Biochemist: The target is the AtsE protein from Caulobacterales, or possibly one domain of it: MIPDASTLVVVADGHRARLLEQPRLDGPLHDRPEWLAGLKPRHPHSSGAAPHEGDAHDRAEQAFVKDLAHKLEDVARVHSFDRLILVAPPRALGHLREALPKALADKVVGSDPHERVDATIMTLADVVRAVSHAAAA

The starting minibinder, our first baseline, has 82 residues: SIDSNGVLEIKGYVFRIENARFYLNGEPMSEEDFRDFRFNIRKEYENKGVPRRYFPWLSEEEMRELVEFLDEVERVIEEAEQ

Where does it sit?

Structural biologist: Against a target helix bearing Pro90, Leu93 and Arg97, a loop from Val108 to Arg116, and a helical patch around Ala134. Every residue we mention numbered above 82 is the target's; the rest are the binder's. All structures and effects here are computed from predicted interfaces, not measured.

Biochemist: What does phenylalanine in place of Pro56 do?

Structural biologist: It is predicted to weaken binding greatly. This loop proline rests on the target's Val109, and the variant has no reliable bound arrangement. Proline's rigid ring may help shape the loop.

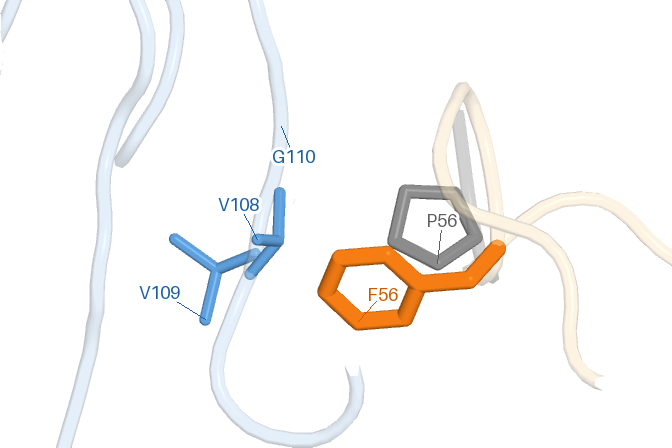
Phenylalanine (orange) in place of Pro56 (gray), overlaid on the baseline beside target residues Val108, Val109 and Gly110 (blue). In every panel, a dashed line is a polar contact in that particular model; the discussion ignores those that don't recur across predictions.

Biochemist: And asparagine in place of Tyr13, with tyrosine in place of Phe37?

Structural biologist: Predicted affinity drops sharply, and placement becomes uncertain. Tyr13, on a strand, contacts Ala134, while Phe37, on the first helix, lies against Pro90 and Pro113. Added polarity could disturb either nonpolar contact.

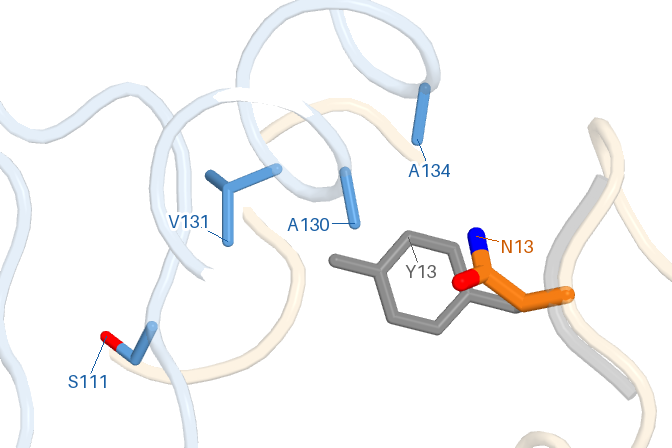
Asparagine in place of Tyr13, overlaid near target Val131 and Ala134.

Biochemist: Arginine in place of Lys43?

Structural biologist: That design is predicted to bind far more weakly, with no dependable pose. Lys43, on the first helix, forms a salt bridge with Glu98 close to the positive Arg97. A bulkier positive group may fit poorly there.

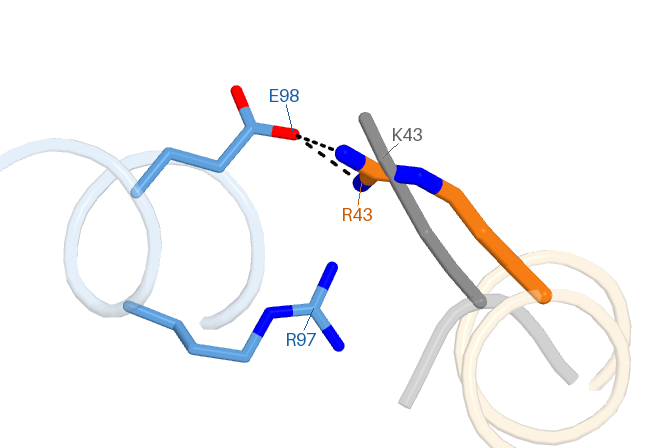
Arginine in place of Lys43, with target Arg97 and Glu98.

Biochemist: What about valine in place of Tyr13?

Structural biologist: Predicted binding is much weaker, and the new contacts are unclear. Valine generally suits strands, but may be too short to reach Ala134.

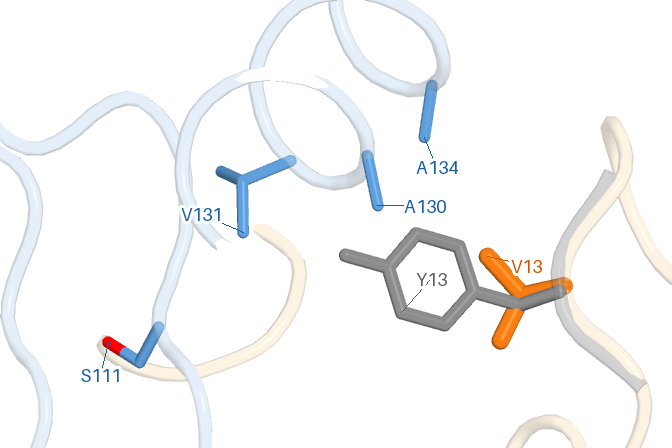
Valine in place of Tyr13, overlaid near target Val131 and Ala134.

Biochemist: Tryptophan in place of Tyr54?

Structural biologist: Expected affinity falls steeply. This loop tyrosine nestles against Leu93 and Pro113, and its backbone hydrogen-bonds to that of Ser111. The variant cannot be placed confidently, perhaps because its larger ring crowds the site.

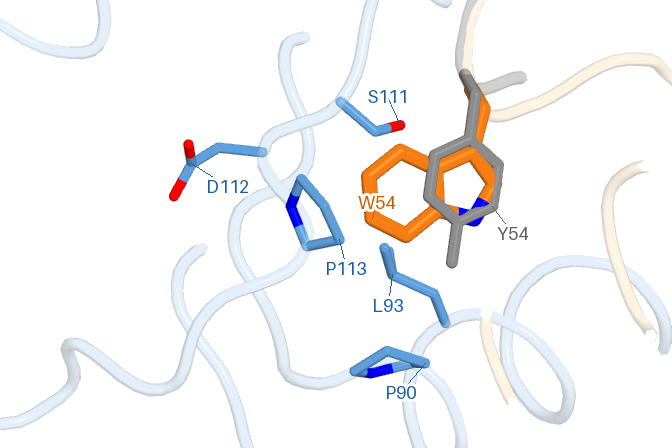
Tryptophan in place of Tyr54, overlaid near target Leu93, Ser111 and Pro113.

Biochemist: How does phenylalanine in place of Tyr13 fare?

Structural biologist: It is predicted to weaken binding severely, leaving no reliable pose. Only a hydroxyl is removed, and the old contact with Ala134 doesn't explain the loss.

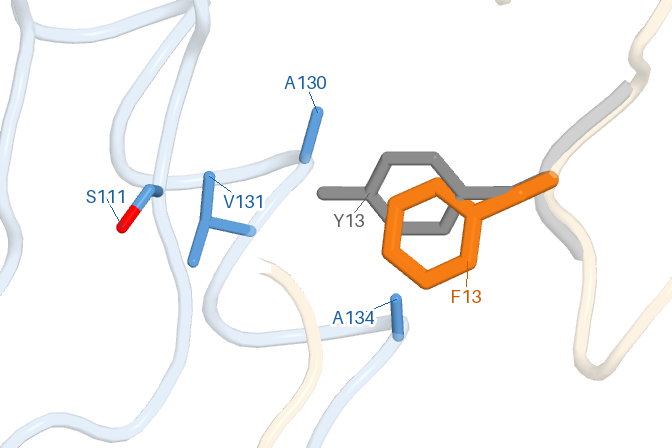
Phenylalanine in place of Tyr13, overlaid near target Ser111 and Ala134.

Biochemist: Tyrosine in place of Glu27?

Structural biologist: Computed affinity decreases greatly. Glu27, in a loop, touches His114 and forms a salt bridge with Arg116. The new pose is uncertain, but neutral tyrosine cannot supply that charge pair, a plausible cost.

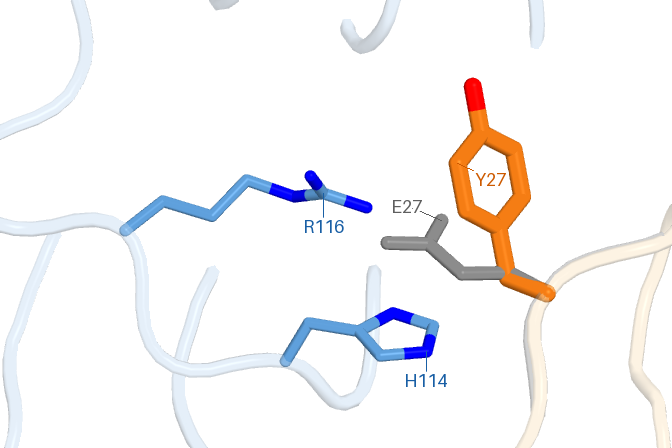
Tyrosine in place of Glu27, overlaid near target His114 and Arg116.

Biochemist: And glutamine in place of Glu44?

Structural biologist: Binding is predicted to be far weaker, with no settled placement. Glu44 lies against Arg97 from the first helix. Glutamine is similar in size, which suggests that the negative charge matters.

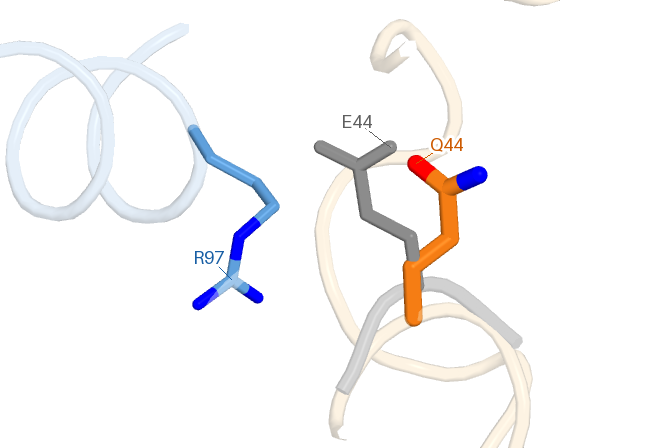
Glutamine in place of Glu44, overlaid near target Arg97.

Biochemist: Tryptophan in place of Phe37, together with histidine in place of Tyr54?

Structural biologist: The pair sharply lowers predicted affinity and gives no trustworthy pose. Both original rings contact Pro113, so either substitution might disrupt that hydrophobic patch.

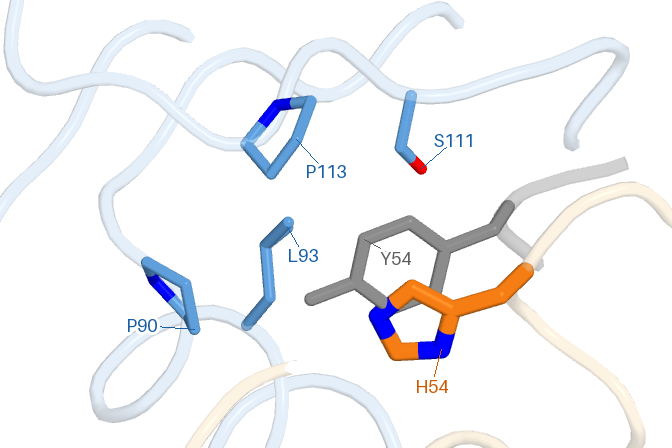
Histidine in place of Tyr54, overlaid near target Leu93 and Pro113.

Biochemist: What about tryptophan in place of Phe37 alone?

Structural biologist: It too is predicted to bind much more weakly, its position unresolved. The space beside Pro90 and Pro113 may accommodate a phenyl ring but not the larger indole.

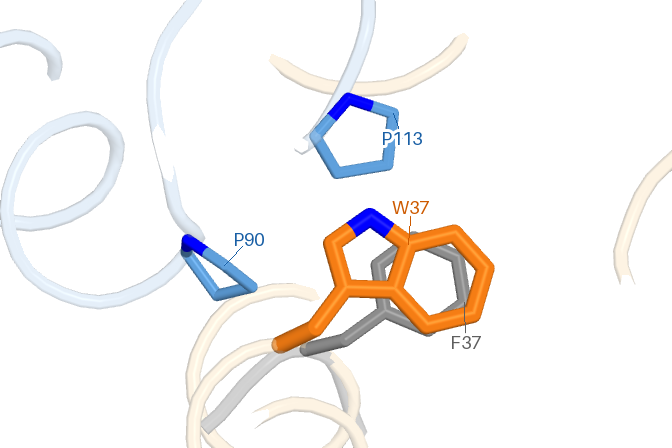
Tryptophan in place of Phe37, overlaid near target Pro90 and Pro113.

Biochemist: Phenylalanine in place of Tyr54?

Structural biologist: This is predicted to strengthen binding, and it becomes the baseline. Phe54 keeps the Leu93 contact and the backbone bond to Ser111, though it loses Pro113. These nonpolar surroundings may prefer a ring without a hydroxyl.

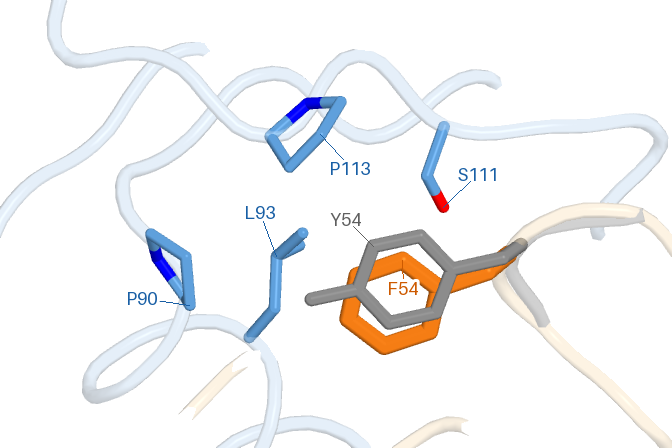
Phenylalanine in place of Tyr54, with target Leu93, Ser111 and Pro113.

Biochemist: On that baseline, tryptophan in place of Tyr13?

Structural biologist: Modelled affinity decreases steeply, and no convincing pose emerges. Tryptophan may be too bulky beside Ala134, although bulk cannot explain the earlier losses at this position.

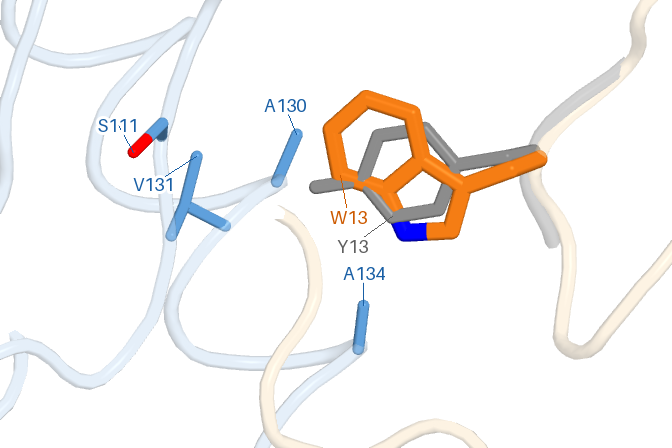
Tryptophan in place of Tyr13, overlaid near target Val131 and Ala134.

Biochemist: Asparagine in place of Trp57?

Structural biologist: The design is predicted to bind more tightly, so Asn57 joins Phe54 in the baseline. The loop tryptophan rests on Ala134 and Ala135; asparagine keeps the Ala135 contact and hydrogen-bonds to Ala134's backbone. A small amide may suit that accessible backbone better. Elsewhere, Arg52 gains a backbone hydrogen bond to Arg97, Glu44 loses its packing there, and Glu27 approaches the like-charged Asp112.

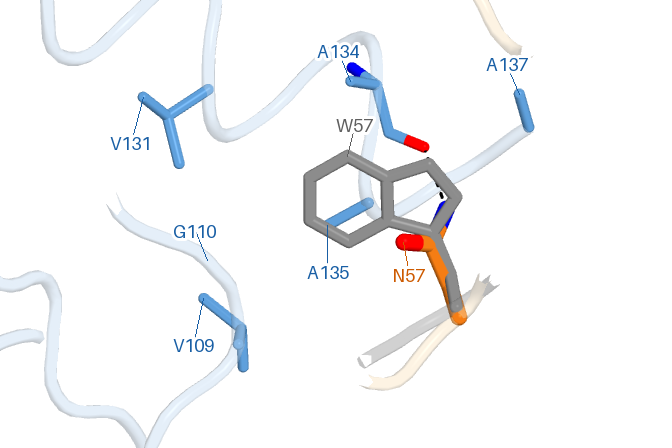
Asparagine in place of Trp57, with target Val109, Ala134 and Ala135.

Biochemist: Leucine in place of Met63?

Structural biologist: Predicted affinity is essentially unchanged, and the baseline keeps methionine. Neither side chain, on the second helix, touches the target consistently.

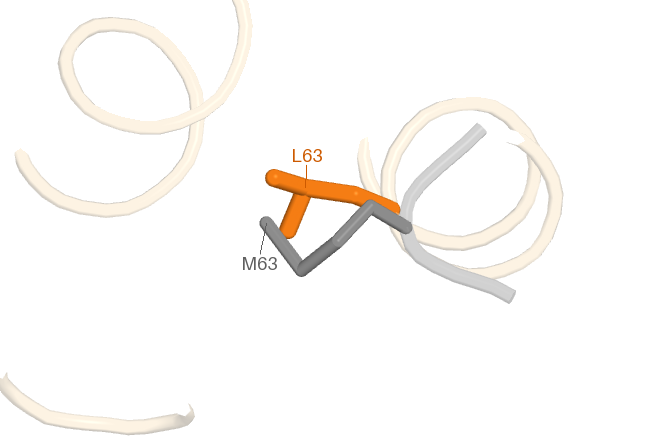
Leucine in place of Met63, with no target residue near enough to draw.

Biochemist: Methionine in place of Lys11, plus isoleucine in place of Phe37?

Structural biologist: Together they are predicted to weaken binding greatly, leaving the pose in doubt. Lys11 contacts Ala137 from a loop, and Phe37 covers Pro90 and Pro113. Losing the flat ring could matter, but the two effects cannot be separated.

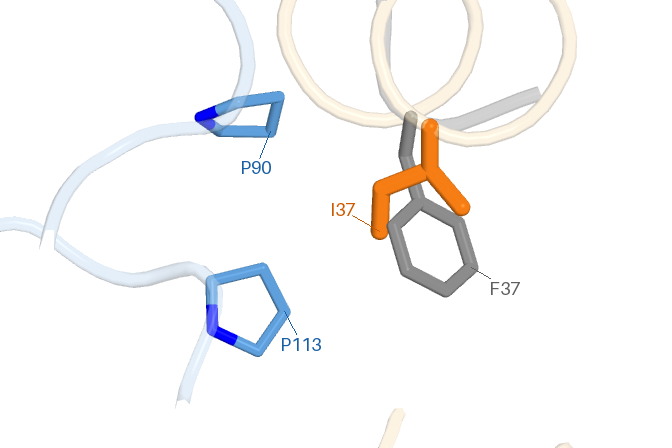
Isoleucine in place of Phe37, overlaid near target Pro90 and Pro113.

Biochemist: Glutamate in place of Asp36, with glycine in place of Asn40?

Structural biologist: Predicted affinity decreases sharply. Both sit on the first helix. Glu36 still touches Pro90 and Arg91 but lacks aspartate's salt bridge to Arg91. Gly40 loses asparagine's hydrogen bond to the Pro90 backbone and only grazes Arg97. Contacts also shift along the binder's loop from Arg52 to Pro56. Either lost bond could contribute, as could glycine's tendency to loosen helices.

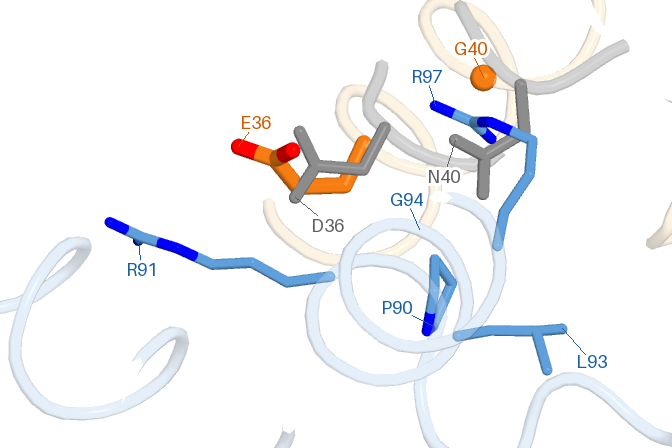
Glutamate in place of Asp36 and glycine in place of Asn40, with target Pro90, Arg91 and Arg97.

Biochemist: Phenylalanine in place of Tyr13, with isoleucine in place of Arg53?

Structural biologist: This design is predicted to bind far more tightly and becomes the baseline. Phe13 contacts Ala134 as tyrosine does. In the loop, Arg53 only brushes Val108, whereas Ile53 sits against Val108 and Arg97 and makes a backbone hydrogen bond to Ser111. The target's Arg97 gains a hydrogen bond with Asn40, plus packing and a salt bridge with Glu44, while losing its contacts with Arg52 and Phe54. Phe54 also gives up a hydrogen bond to Ser111, though their backbones stay paired.

Removing a positive charge near Arg97 may let it engage the binder's helix. Still, neither substitution is isolated on this baseline, and Phe13 alone is strongly disfavored in the starting design, so its effect may depend on context.

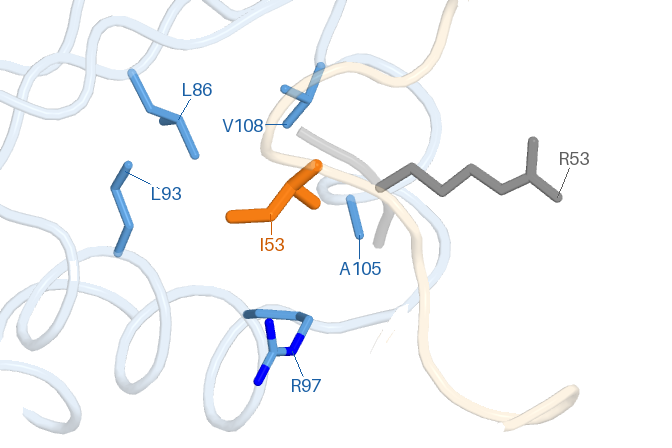
Isoleucine in place of Arg53, with target Leu93, Arg97 and Val108.

Biochemist: Which design ranks highest overall?

Structural biologist: The one carrying Phe13, Ile53, Phe54 and Asn57, predicted to bind far more tightly than the start, with a confidently modelled interface: SIDSNGVLEIKGFVFRIENARFYLNGEPMSEEDFRDFRFNIRKEYENKGVPRIFFPNLSEEEMRELVEFLDEVERVIEEAEQ

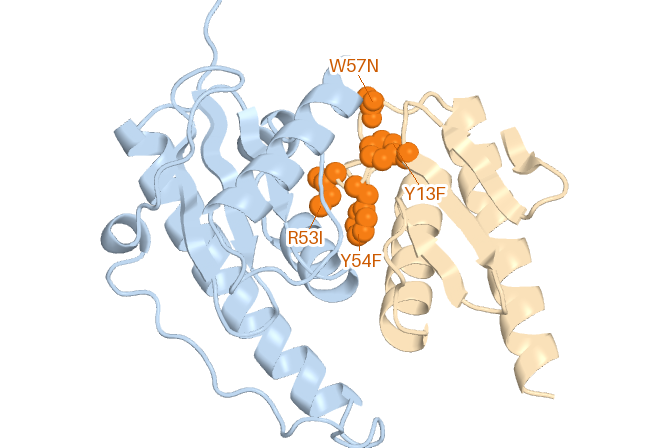
The whole final complex, with the target pale blue, the binder pale orange and side chains that differ from the start as orange spheres.

Biochemist: So what does this target want from a binder?

Structural biologist: The predictions favor a closely fitted nonpolar center: Phe37 on the target's Pro90 and Pro113, Phe54 on Pro90 and Leu93, Ile53 on Val108, and Pro56 on Val109. Around it they favor acidic side chains facing the target's arginines, with Glu27 at Arg116, Asp36 at Arg91 and Glu44 at Arg97, plus Lys43 at Glu98. Small amides, Asn40 and Asn57, bond to the target's backbone. Support for Asp36, Asn40 and Ile53 comes only from paired substitutions.

They disfavor tryptophan at binder positions 13, 37 and 54, phenylalanine at 56, arginine at 43, and losing the charge at 27 or 44. Position 13 fares best with tyrosine, or with phenylalanine in the company of Ile53, Phe54 and Asn57.